The target is a DUF1652 domain-containing protein from Pseudomonas.

Target sequence: MTSNMDLRPIIEAAFLPMKCVCDFVSAGLMTIRISNPVTETEEFTFTGIDTTALVTIRDIVGLILEVKAEMRLRRSAFYLHPRGR

Starting nanobody, numbered sequentially along its chain: EVQLVESGGGVVQPGRSLRLSCAASGFTFSSARMHWVRQAPGKGLEWIGNINKRGNTNYNPSLKSLVTISRDDSTNTLYLQMNSLRAEDTAIYYCARGRRFEIDDPSSPESIAYWGKGTLVTVSS

A model of the two together, with the target as the first chain:
Amino acid sequence: MTSNMDLRPIIEAAFLPMKCVCDFVSAGLMTIRISNPVTETEEFTFTGIDTTALVTIRDIVGLILEVKAEMRLRRSAFYLHPRGR
Amino acid sequence: EVQLVESGGGVVQPGRSLRLSCAASGFTFSSARMHWVRQAPGKGLEWIGNINKRGNTNYNPSLKSLVTISRDDSTNTLYLQMNSLRAEDTAIYYCARGRRFEIDDPSSPESIAYWGKGTLVTVSS
């Protein structure tokens, strides 16, 4: 079982060079905020993440991959089309 | 590797009941929000409902009286009970695993991270 301290460095490193901050807003809930490291502009926010569901390293990797996929979709939708479902 | 394998589909007469199963693997099932979605021939995706890790369910209001979603965490199995089936319930039924982060509309396909392959239910009079 992974502690909050173990979660933070793993997740935050996964989004480099973007700045990633894990905010533990209440018991069992986390928000991931992803910012441009040059402008300090917050570009993405992912809320409602249930940390009690992050039981194994595979769960943590799953979260990271889902967030990255969503970031890609939001960037693509900005240009011309809705998400590529 | 995430796998979602639906079963229990087939041809059924109107007015009958049917229970669909979904065998899940490759993730911690007991911690996941799970969904059922269907697609009738020539129509778009229709969200049926979901169930969270605590067993709390939400349903499409138009289907609420006809369906029940349940889960068995000991067998990593999601269930859909459908009652009083009609011809318009003919569809491919998909088991789905929800995203680990919040989406504005939990009934939207965008709330789903992984899809099963689907099982066909044909309600034939």

All structures and outcomes here come from computation, and none has been measured.

## Variant 1: Arg99Lys

The binder's Arg99, in CDR3, only grazes target Glu66 and Glu70. What happens with Arg99Lys, which keeps the positive charge?

Result: The variant ranks better than the starting design and becomes the running best. Lys99 forms a salt bridge with target Glu70, probably because the shorter side chain places its charge closer to that carboxylate.

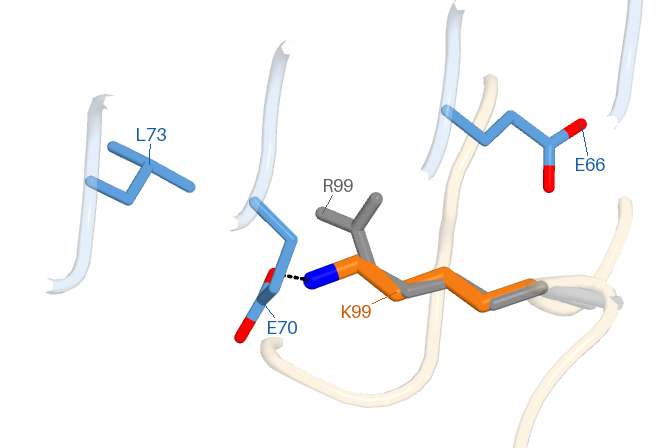
Arg99Lys beside target Glu66, Glu70 and Leu73, with the old side chain gray, the new one orange and target residues blue. The close-ups each come from a single predicted structure, whose polar contacts are dashed; the text goes by what most predictions agree on, which may be fewer bonds.

## Variant 2: Asp105Asn

Asp105, in the binder's CDR3, has no stable contact with the target. Does removing its charge through Asp105Asn matter?

Result: The ranking is essentially unchanged, and the running best stays. Asn105 does not engage the target either, which may explain the indifference.

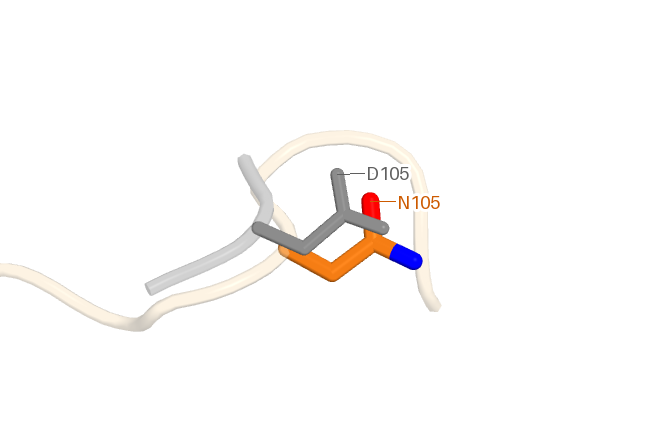
Asp105Asn, with no target residue near enough to be drawn.

## Variant 3: Ser31Arg and Lys99Ser

The binder's Ser31, in CDR1, rests against target Ala53, while its Lys99 pairs with target Glu70. How do Ser31Arg and Lys99Ser fare together?

Result: The pair is computed to be unfavorable and is dropped. Arg31 touches target Thr52 and Ala53, and binder Thr28 meets target Val55, but Ser99 only brushes target Glu66. The lost salt bridge is a plausible cause, though neither mutation is tested alone.

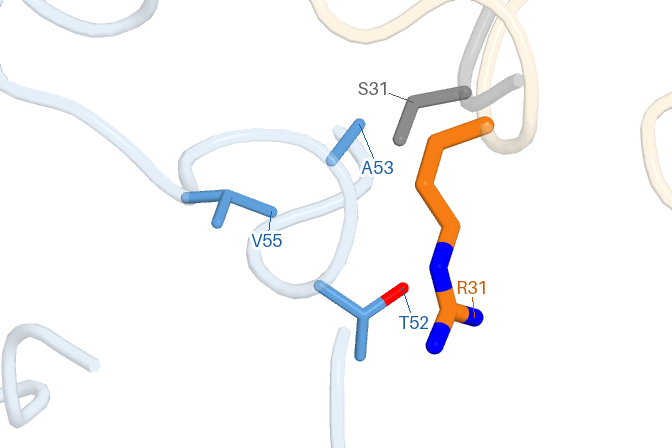
Ser31Arg near target Thr52, Ala53 and Val55.

## Variant 4: Arg100Ala and Glu102Tyr

In CDR3, Arg100 lies along target Gly62, Leu63 and Glu66, holding the last through a salt bridge and a backbone hydrogen bond. Binder Glu102 touches target Thr47 and Gly48 and bonds to Thr47 backbone to backbone. What follows from Arg100Ala with Glu102Tyr?

Result: This variant ranks worse and is set aside. The backbone hydrogen bonds survive, but Ala100 loses the salt bridge and the packing along the helix, and Tyr102 packs against Gly48 alone. Either loss could contribute.

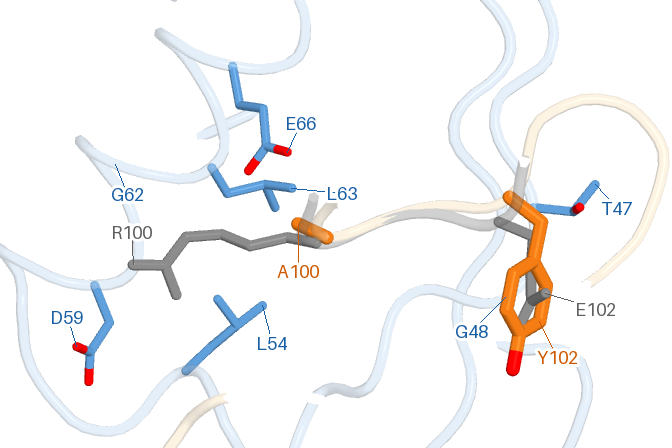
Arg100Ala and Glu102Tyr among target residues including Thr47, Gly48, Leu63 and Glu66.

## Variant 5: Thr28Val and Asp105Asn

Thr28, in CDR1, hydrogen-bonds to target Asp59, and binder Asp105 has no steady partner. What does combining Thr28Val with Asp105Asn do?

Result: The combination ranks better, and both mutations enter the running best. Val28 settles against target Ala53 and Val55, Asn105 stays unengaged, and binder Lys53 loses its hydrogen bond to target Thr52. Since Asp105Asn alone makes little difference, the gain likely comes from matching valine to a nonpolar patch.

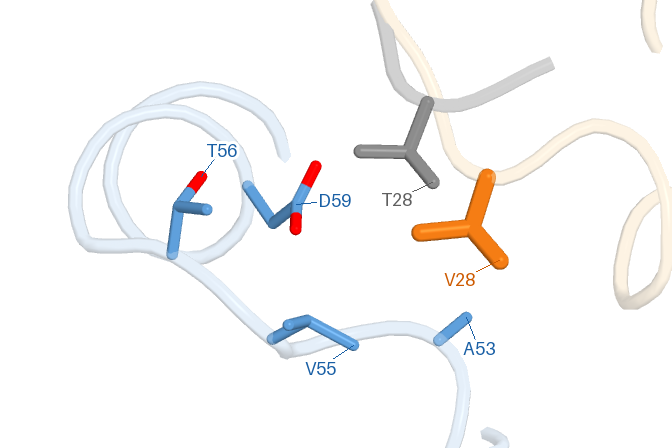
Thr28Val beside target Ala53, Val55, Thr56 and Asp59.

## Variant 6: Arg100Lys

Binder Arg100 contacts target Leu63 and Glu66, with a salt bridge and a backbone hydrogen bond to the latter. How does the conservative Arg100Lys compare?

Result: It ranks worse, so arginine stays. Lys100 keeps the packing and salt bridge but lacks the backbone bond. Binder Glu102 also loses a hydrogen bond to target Thr47, and binder Tyr114 leaves Glu66. Arginine's shape seems to matter beyond its charge.

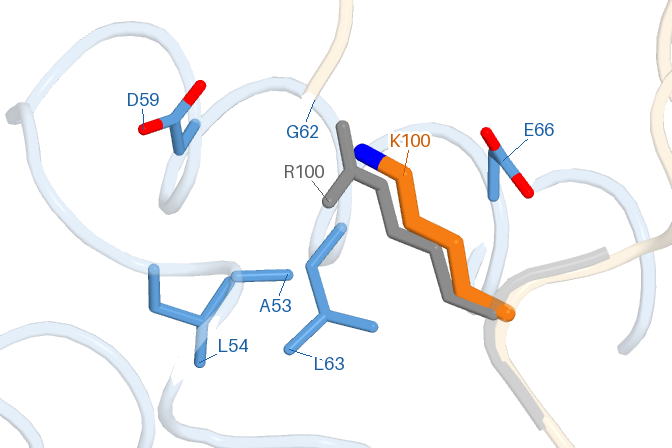
Arg100Lys with nearby target residues including Asp59, Leu63 and Glu66.

## Variant 7: Lys99Phe

Binder Lys99 makes a salt bridge with target Glu70. What happens when Lys99Phe puts an aromatic ring there?

Result: The mutation is computed to be unfavorable and is not kept. Phe99 leans on target Glu66. Binder Ser31 trades target Ala53 for a hydrogen bond to target Asp50, binder Arg100 reaches target Gly62, and binder Tyr114 hydrogen-bonds to Glu66. These additions apparently cannot replace the charge pair on this acidic surface.

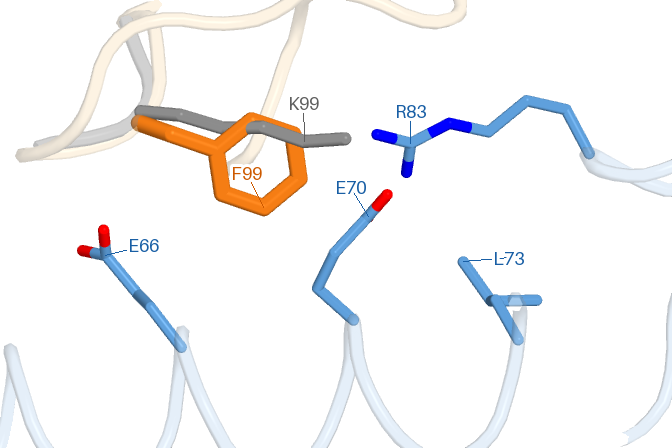
Lys99Phe near target Glu66, Glu70, Leu73 and Arg83.

## Variant 8: Phe101Gly

Phe101, in CDR3, nestles among target Phe46, Glu66, Val67 and Glu70. What is the effect of Phe101Gly?

Result: The variant ranks far worse and is discarded, with no reliable placement on the target. The ring probably anchors the binder between the target's strand and helix, where glycine would leave a gap and a looser loop.

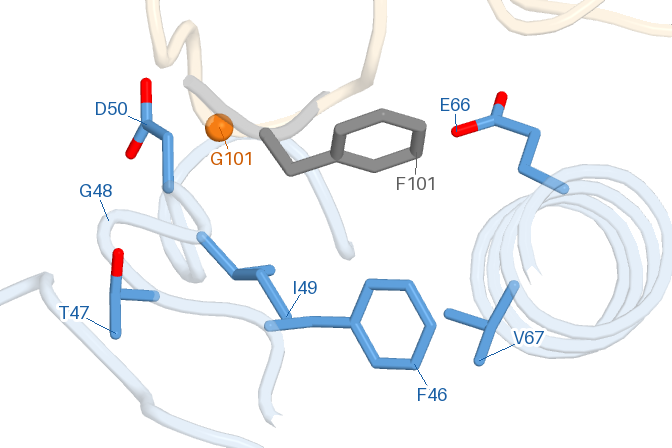
Phe101Gly with target residues including Phe46, Ile49, Glu66 and Val67.

## Variant 9: Ala32Leu

Ala32, in CDR1, makes no lasting contact with the target. What does the larger side chain of Ala32Leu change?

Result: Computed to be favorable, it joins the running best. Leu32 reaches target Ala53. New hydrogen bonds link binder Ser31 to the backbone of target Thr52, binder Lys53 to Thr52, and binder Arg100 to the backbone of Ala53. Leucine may fill spare room and steady its neighbors.

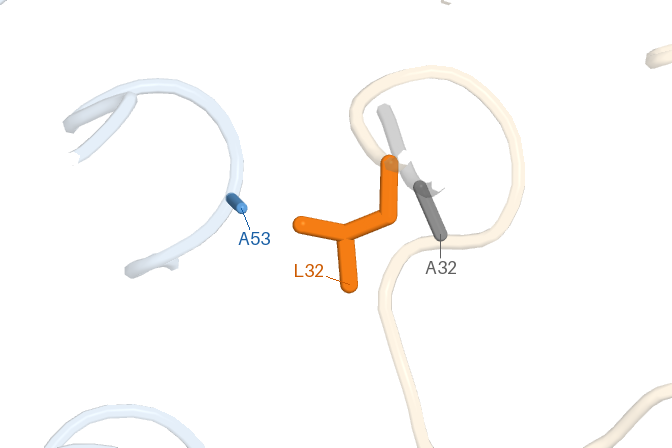
Ala32Leu next to target Ala53.

## Variant 10: Tyr114Val

Tyr114, at the end of CDR3, lies against target Glu66. How does Tyr114Val fare?

Result: It ranks about level with the running best, which keeps tyrosine. Val114 has no steady target contact, and binder Lys53 loses its bond to target Thr52. Binder Ala113 now touches Glu66, perhaps compensating for the ring.

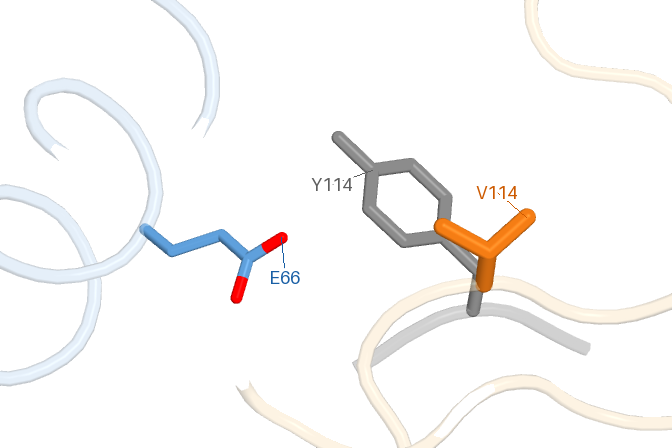
Tyr114Val beside target Glu66.

## Variant 11: Arg100Asn

Binder Arg100 now bonds to the backbone of target Ala53 while still engaging target Leu63 and Glu66. What comes of Arg100Asn?

Result: The mutation is computed to be strongly unfavorable and is rejected. No trustworthy bound arrangement emerges. Asparagine cannot form the salt bridge and is probably too short to span these partners.

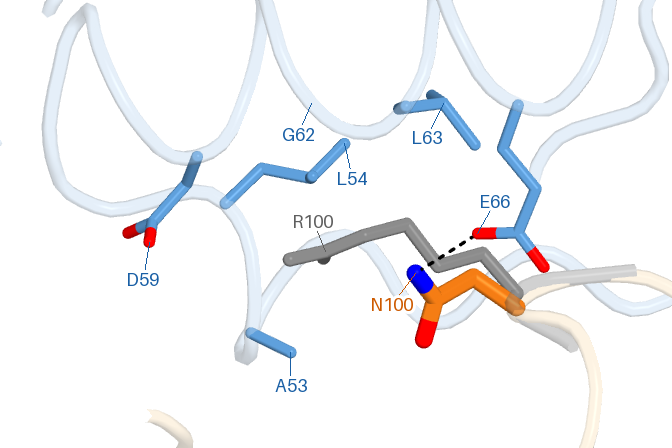
Arg100Asn among target residues including Ala53, Leu63 and Glu66.

## Variant 12: Phe27His

Phe27, in CDR1, makes only glancing contact with target Asp59. What does the more polar Phe27His do?

Result: It ranks far worse, and phenylalanine remains. His27 touches target Val55 and hydrogen-bonds to Asp59, which also gains a salt bridge from binder Arg100. However, binder Val28 loses target Ala53 and Val55, and binder Ser31 loses its bond to the backbone of target Thr52. Phenylalanine may support the loop shape that these contacts need.

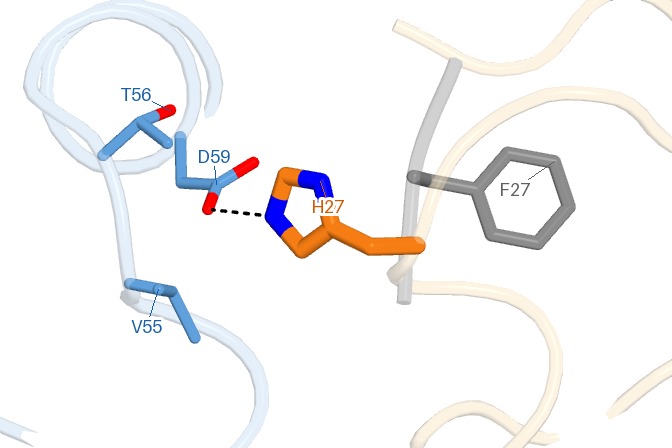
Phe27His near target Val55, Thr56 and Asp59, with the old binder overlaid on the new pose.

## Variant 13: Val28Phe and Glu102Tyr

Binder Val28 sits on target Ala53 and Val55, while binder Glu102 touches target Thr47 and Gly48 and hydrogen-bonds to Thr47. How do Val28Phe and Glu102Tyr perform together?

Result: The pair ranks far worse and is not carried forward. Phe28 retains only Val55, and Tyr102 only Gly48 and the backbone bond to Thr47. Binder Ile103 gains target Phe46 and Arg74, and binder Asp104 forms a salt bridge with Arg74, but binder Ser31 loses its bonds to target Thr52 and binder Leu32 leaves Ala53. Crowding in CDR1 is possible, although the mutations' effects cannot be separated.

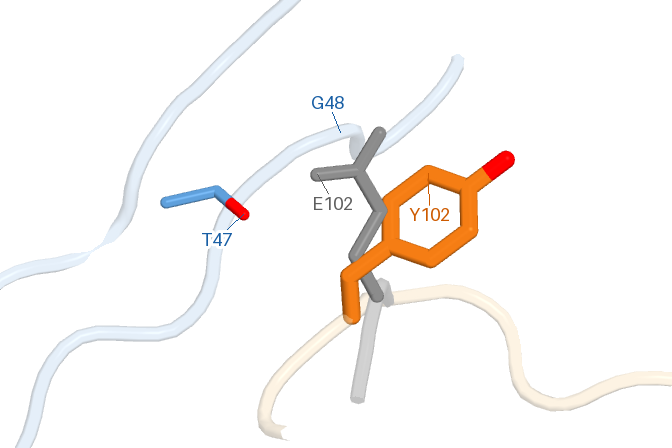
Glu102Tyr beside target Thr47 and Gly48.

## Variant 14: Lys99Gly

Binder Lys99 still pairs with target Glu70. What happens when Lys99Gly removes the side chain?

Result: The change is computed to be highly unfavorable, so lysine stays. The modelled complex is too uncertain to interpret. Added flexibility in CDR3 may compound the loss of the salt bridge.

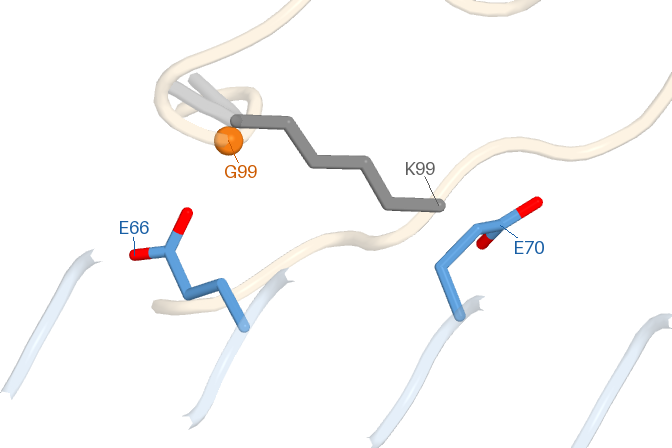
Lys99Gly near target Glu66 and Glu70.

## Variant 15: Tyr114Ile

Binder Tyr114 rests on target Glu66. Does Tyr114Ile make a difference?

Result: The ranking hardly moves, and the running best is unchanged. Like valine, Ile114 makes no sustained target contact, suggesting that the tyrosine's packing contributes little.

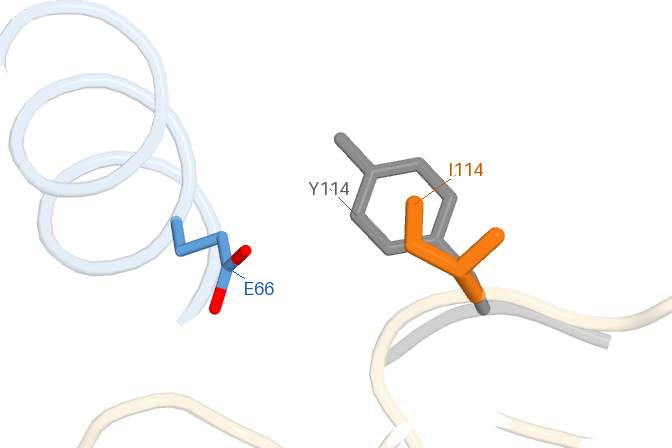
Tyr114Ile next to target Glu66.

## Variant 16: Ser31Ile and Arg97Asn

Binder Ser31 hydrogen-bonds to target Thr52 and touches target Ala53, while Arg97, in CDR3, forms a salt bridge with target Glu66. What do Ser31Ile and Arg97Asn do together?

Result: The variant ranks far worse and is dropped. It cannot be placed on the target with confidence. Both mutations remove polar interactions, and either could be responsible.

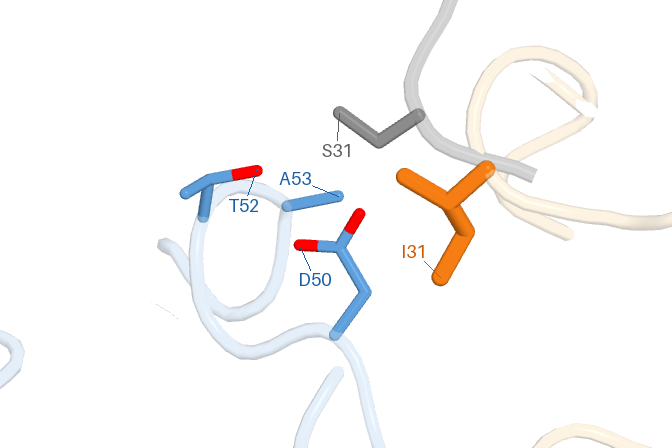
Ser31Ile near target Asp50, Thr52 and Ala53.

## Variant 17: Arg97Gly

Binder Arg97 offers its positive charge to target Glu66. How does Arg97Gly fare alone?

Result: It is computed to be strongly unfavorable and is not kept. No dependable binding geometry is predicted. Arginine's salt bridge, its support for the base of CDR3, or both are likely to matter.

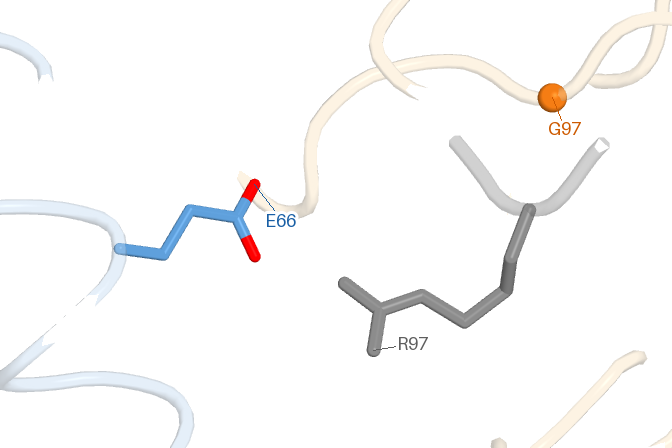
Arg97Gly beside target Glu66.

## What does this target want from a binder?

The overall best is variant 9, which carries Thr28Val, Ala32Leu, Arg99Lys and Asp105Asn. It ranks far better than the start, and its interface is predicted with confidence.

Final sequence: EVQLVESGGGVVQPGRSLRLSCAASGFVFSSLRMHWVRQAPGKGLEWIGNINKRGNTNYNPSLKSLVTISRDDSTNTLYLQMNSLRAEDTAIYYCARGKRFEIDNPSSPESIAYWGKGTLVTVSS

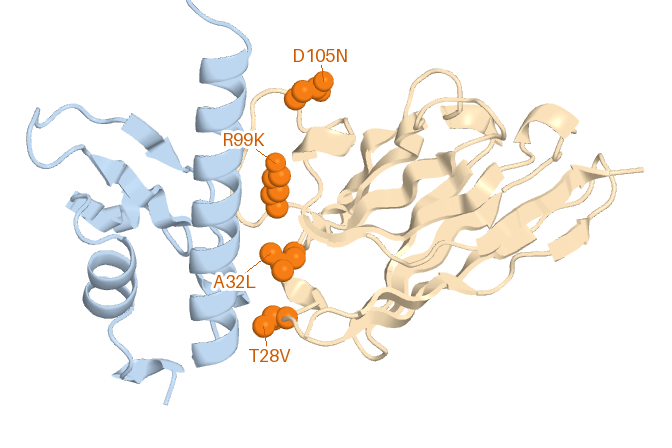
The final complex, with the target pale blue, the binder pale orange and side chains that differ from the start as orange spheres.

The predictions favor positive CDR3 side chains fitted to the target's acidic helix: Arg97 and Arg100 against target Glu66, and Lys99 against target Glu70. The two basic residues are not interchangeable, with lysine preferred at 99 and arginine at 100. Beside them, the binder's aromatic Phe101 covers target Phe46 and Val67.

In CDR1, the predictions favor aliphatic Val28 and Leu32 at the patch around target Ala53, with Phe27 retained. Polar contacts complete the modelled interface, though none is tested in isolation: binder Ser31 with target Thr52, binder Lys53 with target Asp50 and Thr52, and binder Glu102 with target Thr47.

Binder positions 105 and 114 tolerate the substitutions tried. The predictions argue against glycine at binder positions 97, 99 or 101, uncharged replacements for the basic residues, and new contacts that come at the cost of the existing CDR1 fit.